User: How does a helical binder cover a greasy patch ringed by charged side chains? That is the problem posed by this site on a response regulator transcription factor from Bacteroidota.

Target: MSIKILYVEDELSLGKIVKESLQRRGFEVLLERDGANVLPLFREENPTVCVLDVMLPNKDGFEIAEEIRAINPQVPILFLTAKTQTEDLVKGFTLGGNDYIRKPFSMEELIVRIDNVLRSASHT

Starting minibinder: NPPSIEEIIDILEDILVKLKQLIQIVEREIKEGDGKYKEILEIILSILKIIFSFILRIYEEVKAQ

Folding the sequences together gives this model.
């Protein structure tokens, strides 16, 4: 049974490269570019972990996380955020147990953080 | 010791991911910043996009091997 990642990123090139790199590491990756399509896709596919870019056009990645939490309070969510404003980004969510990666990140860092949130979720 | 094809792909992916993210950061500063450095940031952005396109092309060629 492969780990299914819901990866939300609107930039096509970044999204494709990250998806391909994760798939080479054995993950199944669902890349969604449109924030409006995320919730239906989450319901249909029931991913093991969500990796959400906060900076999406038209829809805030934090808003998407809130919608997901209304359906599944347990799924681990990993945010990809800009470096400046890190201390203020979490205040609106009240989502304990989630992790954040500051941009710019390496693929090695992303994979380690995905593994970490998955280990924490499986322990509980 | 020369790197393997897989090591080259890993390096190119890391460069592309970081470079695209840097492009996004500069684009945001141009759009949302106070405009003090806008002209030079636009020049930097143009250069970054050119470099990204070149490295992306190399990456696709290497993967096709």

Model: It has to suit both chemistries. The binder's first helix lies across target L14, I17, V18, F105 and M107, while polar groups from both helices meet target E11, E20 and R24. Every structure and binding outcome here is computed, not measured.

User: Assess whether E6Y with V17F damages predicted binding.

Model: It does; predicted binding suffers badly. Binder V17 sits amid the greasy patch. Phenylalanine there gains target S106 but loses I17, and tyrosine at binder position 6 gives up a faint contact with target R24. Crowding by the central ring is plausible, though neither replacement is tested alone.

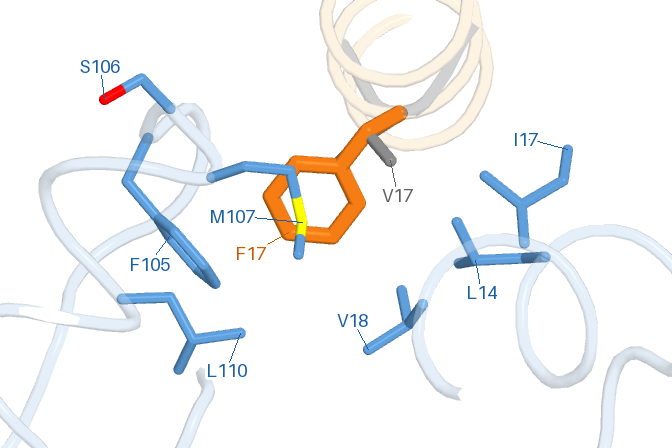
Binder V17F beside target L14, I17, V18, F105 and M107, with the old side chain gray, the new one orange and target residues blue. Only one of the repeated predictions is pictured each time, with dashes for its possible hydrogen bonds; only those that persist from model to model count as bonds in the text.

User: Does Q21H make the binder stickier in the predictions?

Model: No, about equally sticky. Histidine trades contact with target L14 for K103 and keeps glutamine's hydrogen bond to the target F105 backbone, which may explain the tie. Glutamine stays.

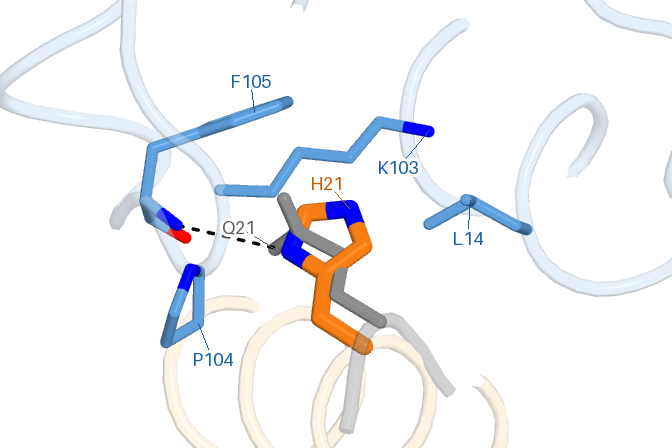
Binder Q21H with target L14, K103, P104 and F105.

User: Do E6Q and Q24F together leave predicted binding intact?

Model: No, they impair it. Binder position 6 still only grazes target R24. Binder Q24 brushes target E9, E11, L14 and K103, whereas phenylalanine finds no lasting partner. Either the lost charge or the ring could be responsible.

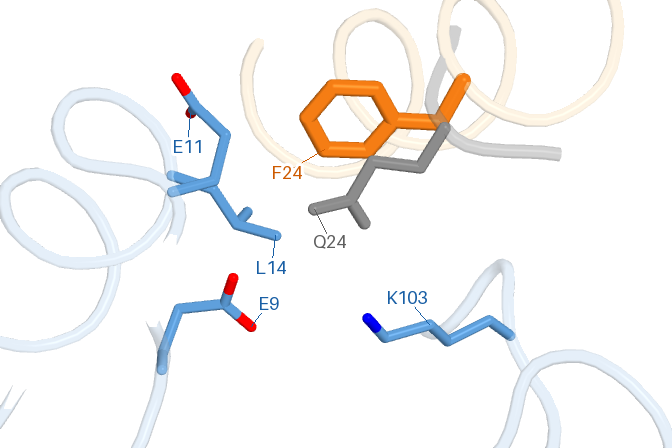
Binder Q24F with target E9, E11, L14 and K103.

User: Do E13S and K20R make this a weaker binder?

Model: No, a stronger one is predicted, and this mutant becomes the working design. Binder E13 touches target I17, hydrogen-bonds to S21 and forms a salt bridge with R24; serine has just a hydrogen bond to R24. Arginine at binder position 20 retains lysine's contact with target L14 and salt bridge to E11. The contacts don't explain the gain, and the credit belongs to the pair.

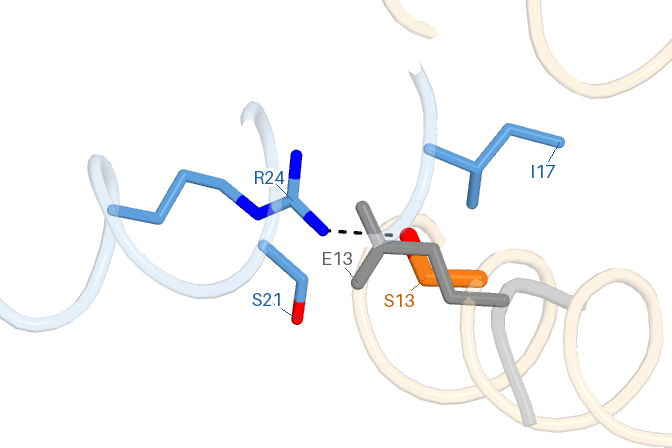
Binder E13S with target I17, S21 and R24.

User: Does the working design bind better with Q24L?

Model: Yes, better by prediction, so leucine is carried forward. Both side chains rest against target E11, and leucine may suit the nonpolar stem of that glutamate. Farther off, binder E6 and D10 gain salt bridges to target R24 and R25 respectively, while binder S13 loses its hydrogen bond.

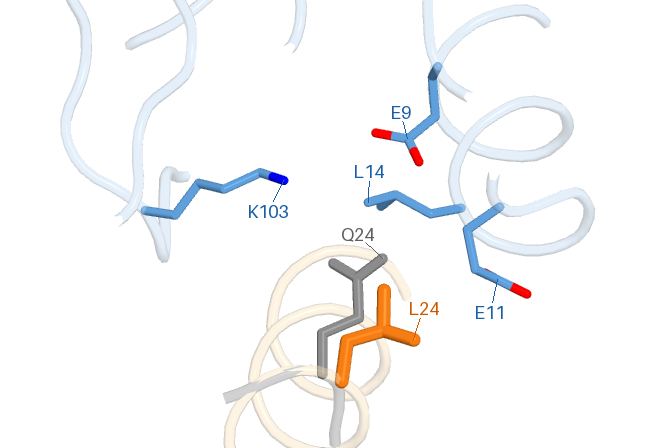
Binder Q24L with target E9, E11, L14 and K103.

User: Assess whether L16W damages predicted binding.

Model: It does, severely. Tryptophan keeps leucine's contact with target I17 and adds a hydrogen bond to target S13. However, binder F52 comes away from target I17, and binder D10 loses target R25. The large ring may disturb how the two helices sit.

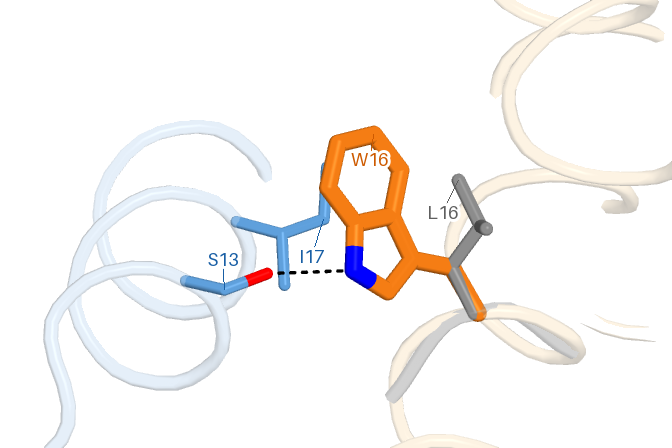
Binder L16W with target S13 and I17.

User: Does L16I make the binder stickier?

Model: No, far less sticky in the model. Isoleucine also touches target I17, but binder F52 again loses that residue. Since isoleucine is leucine's size, bulk alone cannot explain both mutants. Leucine's shape probably lets it share target I17 with the second helix.

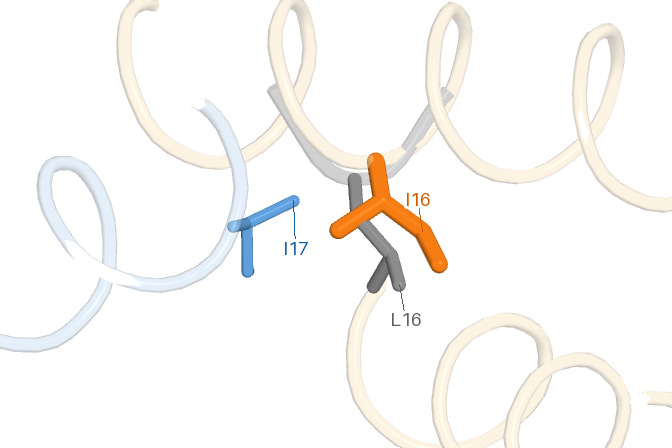
Binder L16I with target I17.

User: Does I9L leave predicted binding intact?

Model: Yes, and it improves it, so leucine joins the working design. Like isoleucine, it lies against target R24, and a backbone hydrogen bond now links the two. Binder S13 and Y59 also gain hydrogen bonds to that arginine, while binder E6 lets go. Moving the side chain's branch away from the backbone may help R24 settle among these partners.

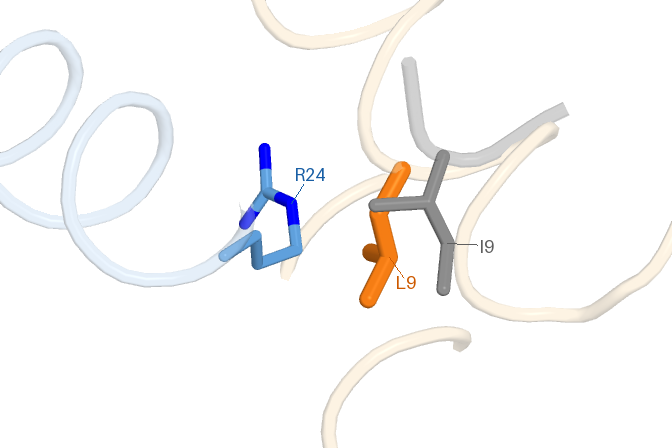
Binder I9L with target R24.

User: Does S13A make this a weaker binder?

Model: No, predicted binding is essentially unchanged. Serine's hydrogen bond to target R24 gives way to light contact with I17, S21 and R24, so the hydroxyl seems dispensable. The working design keeps serine.

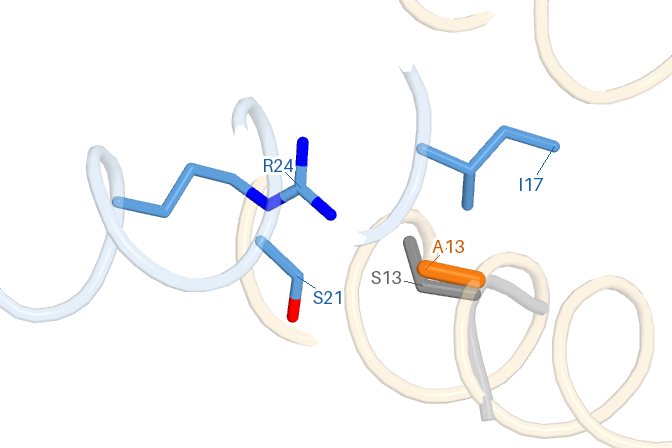
Binder S13A with target I17, S21 and R24.

User: Does the binder bind better with L24Q, restoring the original residue?

Model: No, worse by prediction. Leucine's steady contact with target E11 becomes a glancing one with E11, L14 and K103. This agrees with the earlier gain from leucine.

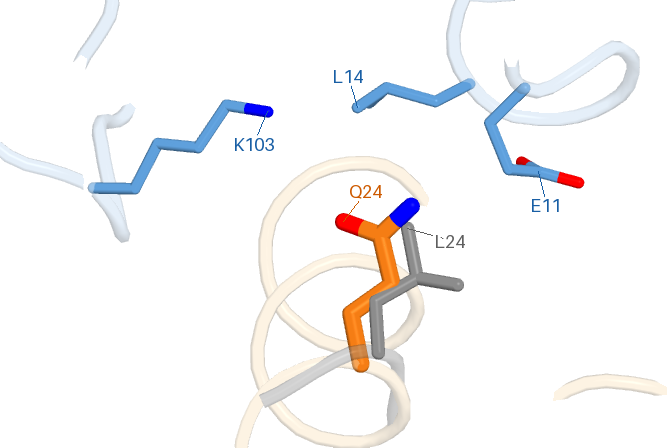
Binder L24Q with target E11, L14 and K103.

User: Assess whether L9D with L16F damages predicted binding.

Model: It does, drastically. The two leucines normally meet target R24 and I17 respectively, but this mutant cannot be placed reliably on the target, so there are no new contacts to read. Binder position 16 has already proved sensitive, yet the blame cannot be divided.

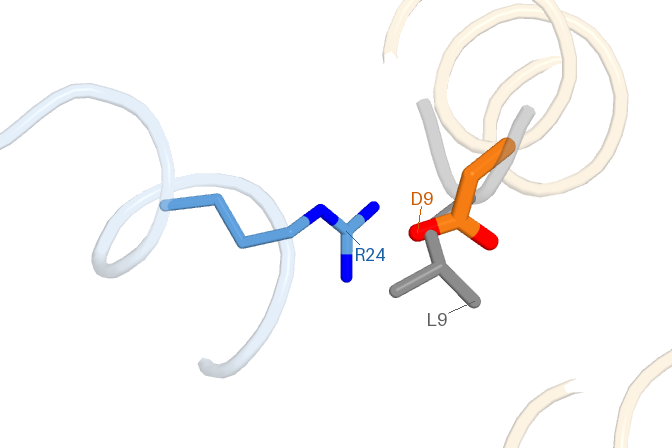
Binder L9D with target R24.

User: Does K63E make the binder stickier?

Model: No, the prediction is less sticky. Binder K63, on the second helix, forms a salt bridge with target E20, though it also lies near the positive K16. Glutamate removes the bridge and puts a negative charge beside E20, which probably repels it.

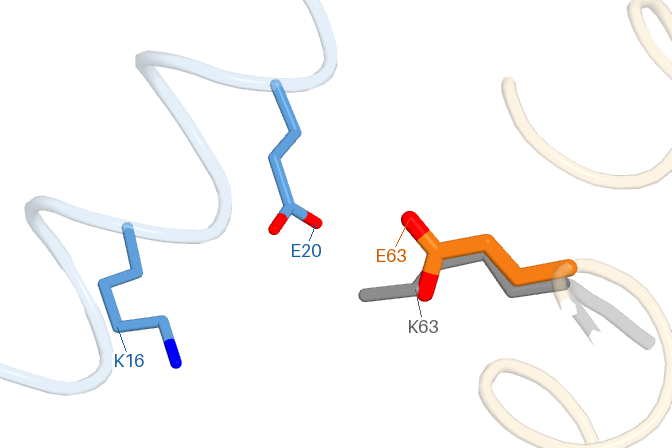
Binder K63E with target K16 and E20.

User: Does L9Y leave predicted binding intact?

Model: No, it impairs it. Tyrosine still leans on target R24, but the backbone hydrogen bond disappears. Aromatic rings often pair well with arginine; here leucine seems to allow a better geometry.

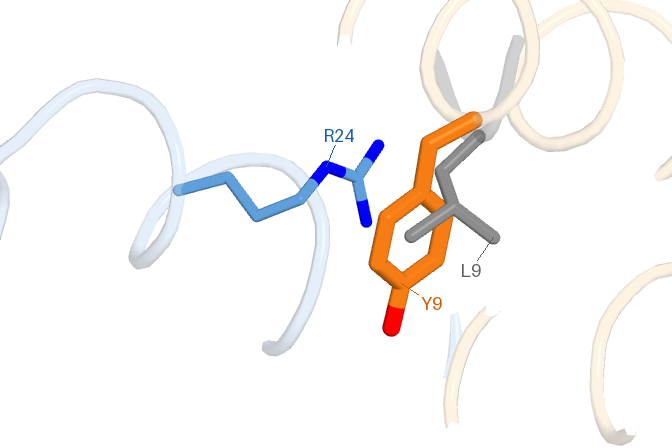
Binder L9Y with target R24.

User: Does D10P make this a weaker binder?

Model: Yes, much weaker by prediction. Binder D10 forms salt bridges with target R24 and R25, while proline holds neither, and binder L9 loses R24 too. Proline both removes the charge and lacks the backbone NH that a helix uses, so distortion may add to the cost.

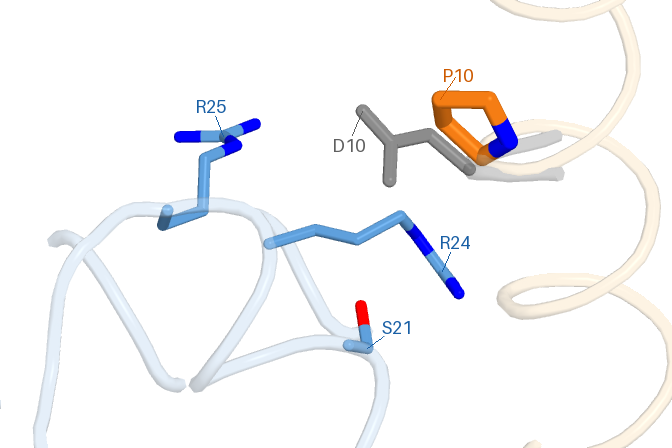
Binder D10P with target S21, R24 and R25.

User: Does the binder bind better with L24R?

Model: No, it is predicted to bind worse. Arginine keeps leucine's contact with target E11 and gains a salt bridge to E9, but approaches the positive K103. Binder R20 also loses target S13 and L14. These costs apparently outweigh the new bridge.

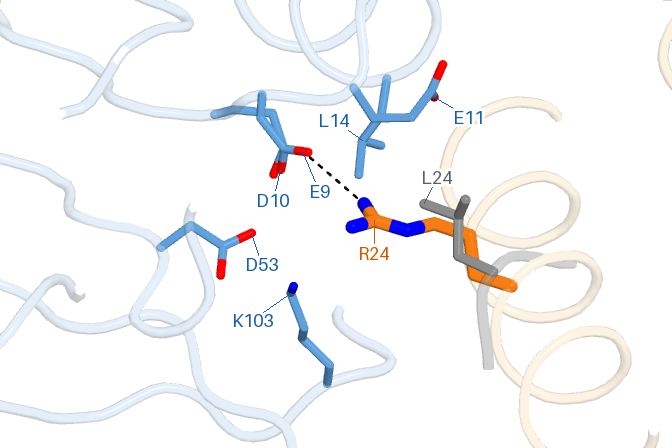
Binder L24R with target E9, E11, L14 and K103.

User: Assess whether E60D damages predicted binding.

Model: It doesn't; predicted binding is stable. The shorter aspartate drops the salt bridge that binder E60 makes with target K16, suggesting that this pairing contributes little. Glutamate stays.

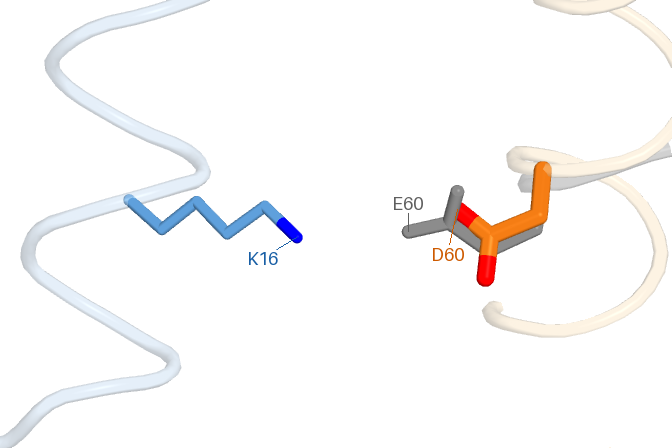
Binder E60D with target K16.

User: Do V17L and I25Y make the binder stickier?

Model: No, less sticky in the model. Leucine keeps target F105 and M107 and gains S106, but loses valine's contacts with L14, I17 and V18. Tyrosine gives up binder I25's contact with target P104. Both shed nonpolar contact, so either could matter.

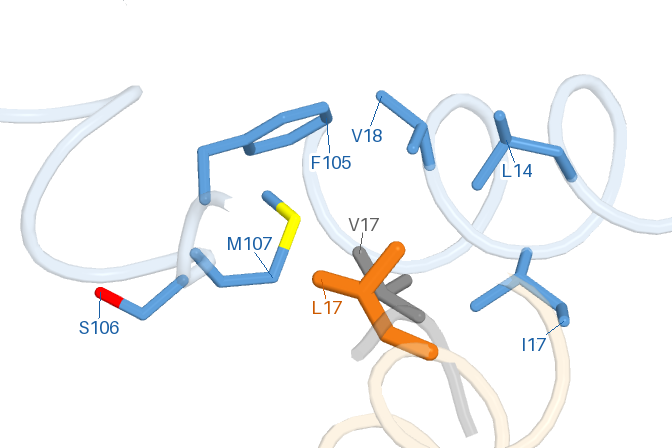
Binder V17L with target L14, I17, V18, F105, S106 and M107.

User: Does K63V leave predicted binding intact?

Model: No, it impairs it. Valine makes no lasting contact with the target. It avoids lysine's closeness to target K16 and brings no repulsive charge, so the lost salt bridge to E20 is the likely cost it shares with K63E.

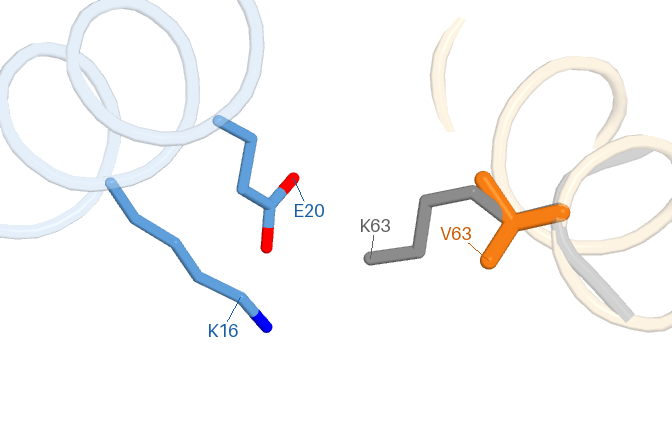
Binder K63V with target K16 and E20.

User: Does Q21F make this a weaker binder?

Model: Yes, far weaker by prediction. Phenylalanine keeps glutamine's contacts with target L14, P104 and F105 and adds K103, but cannot hydrogen-bond to the F105 backbone. Binder V17 and R20 also lose contacts. Histidine keeps that bond and is tolerated, which suggests the bond matters more than added greasy surface.

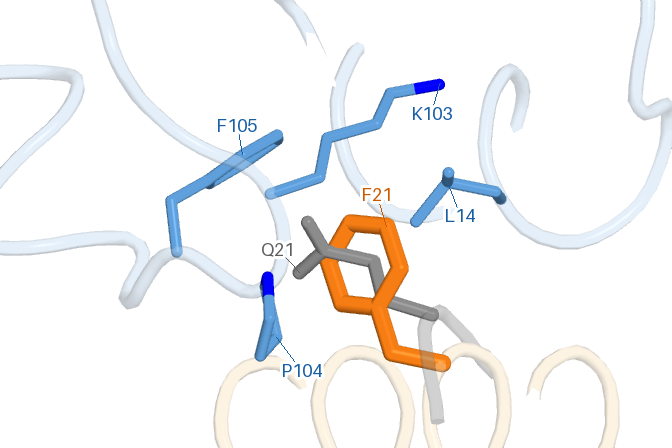
Binder Q21F with target L14, K103, P104 and F105.

User: Which design comes out best overall?

Model: The working design carrying I9L, E13S, K20R and Q24L. It is predicted to bind far better than the starting design, and its interface is modelled with confidence.

Final sequence: NPPSIEEILDILSDILVKLRQLILIVEREIKEGDGKYKEILEIILSILKIIFSFILRIYEEVKAQ

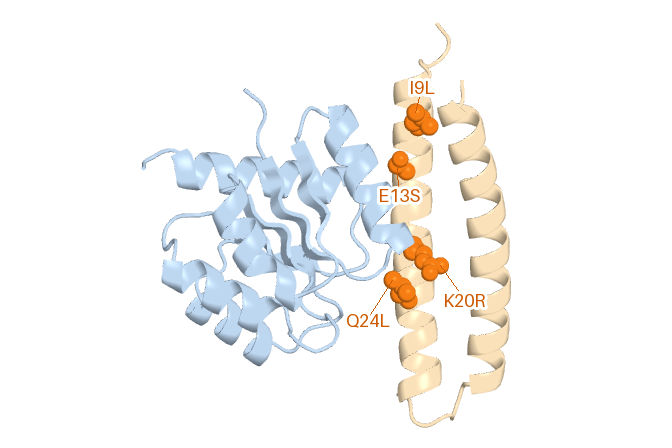
The whole final complex, with the target pale blue, the binder pale orange and side chains that differ from the start as orange spheres.

User: What does this target want from a binder?

Model: At the centre, the predictions favor closely fitting nonpolar side chains: binder V17 in the greasy patch, and binder L16 alongside F52 against target I17. Even isoleucine is a poor substitute at binder position 16. Larger residues at position 17 appear only in unfavorable pairs, so that warning is less certain. Binder position 21 favors a hydrogen-bond donor for the target F105 backbone, either glutamine or histidine.

Around the rim, the predictions favor binder L9 and D10 at target R24 and R25, binder L24 against target E11, and a positive side chain at binder position 63 for target E20. Serine or alanine serves at binder position 13, and binder R20 bridges to target E11, though its benefit is seen only together with E13S. The salt bridge from binder E60 looks optional.

They disfavor proline at binder position 10, aromatic replacements at 9 and 16, phenylalanine at 21, and glutamate or valine at 63. An added salt bridge, as with arginine at binder position 24, brings no predicted gain when it comes with a nearby like charge and lost neighboring contacts.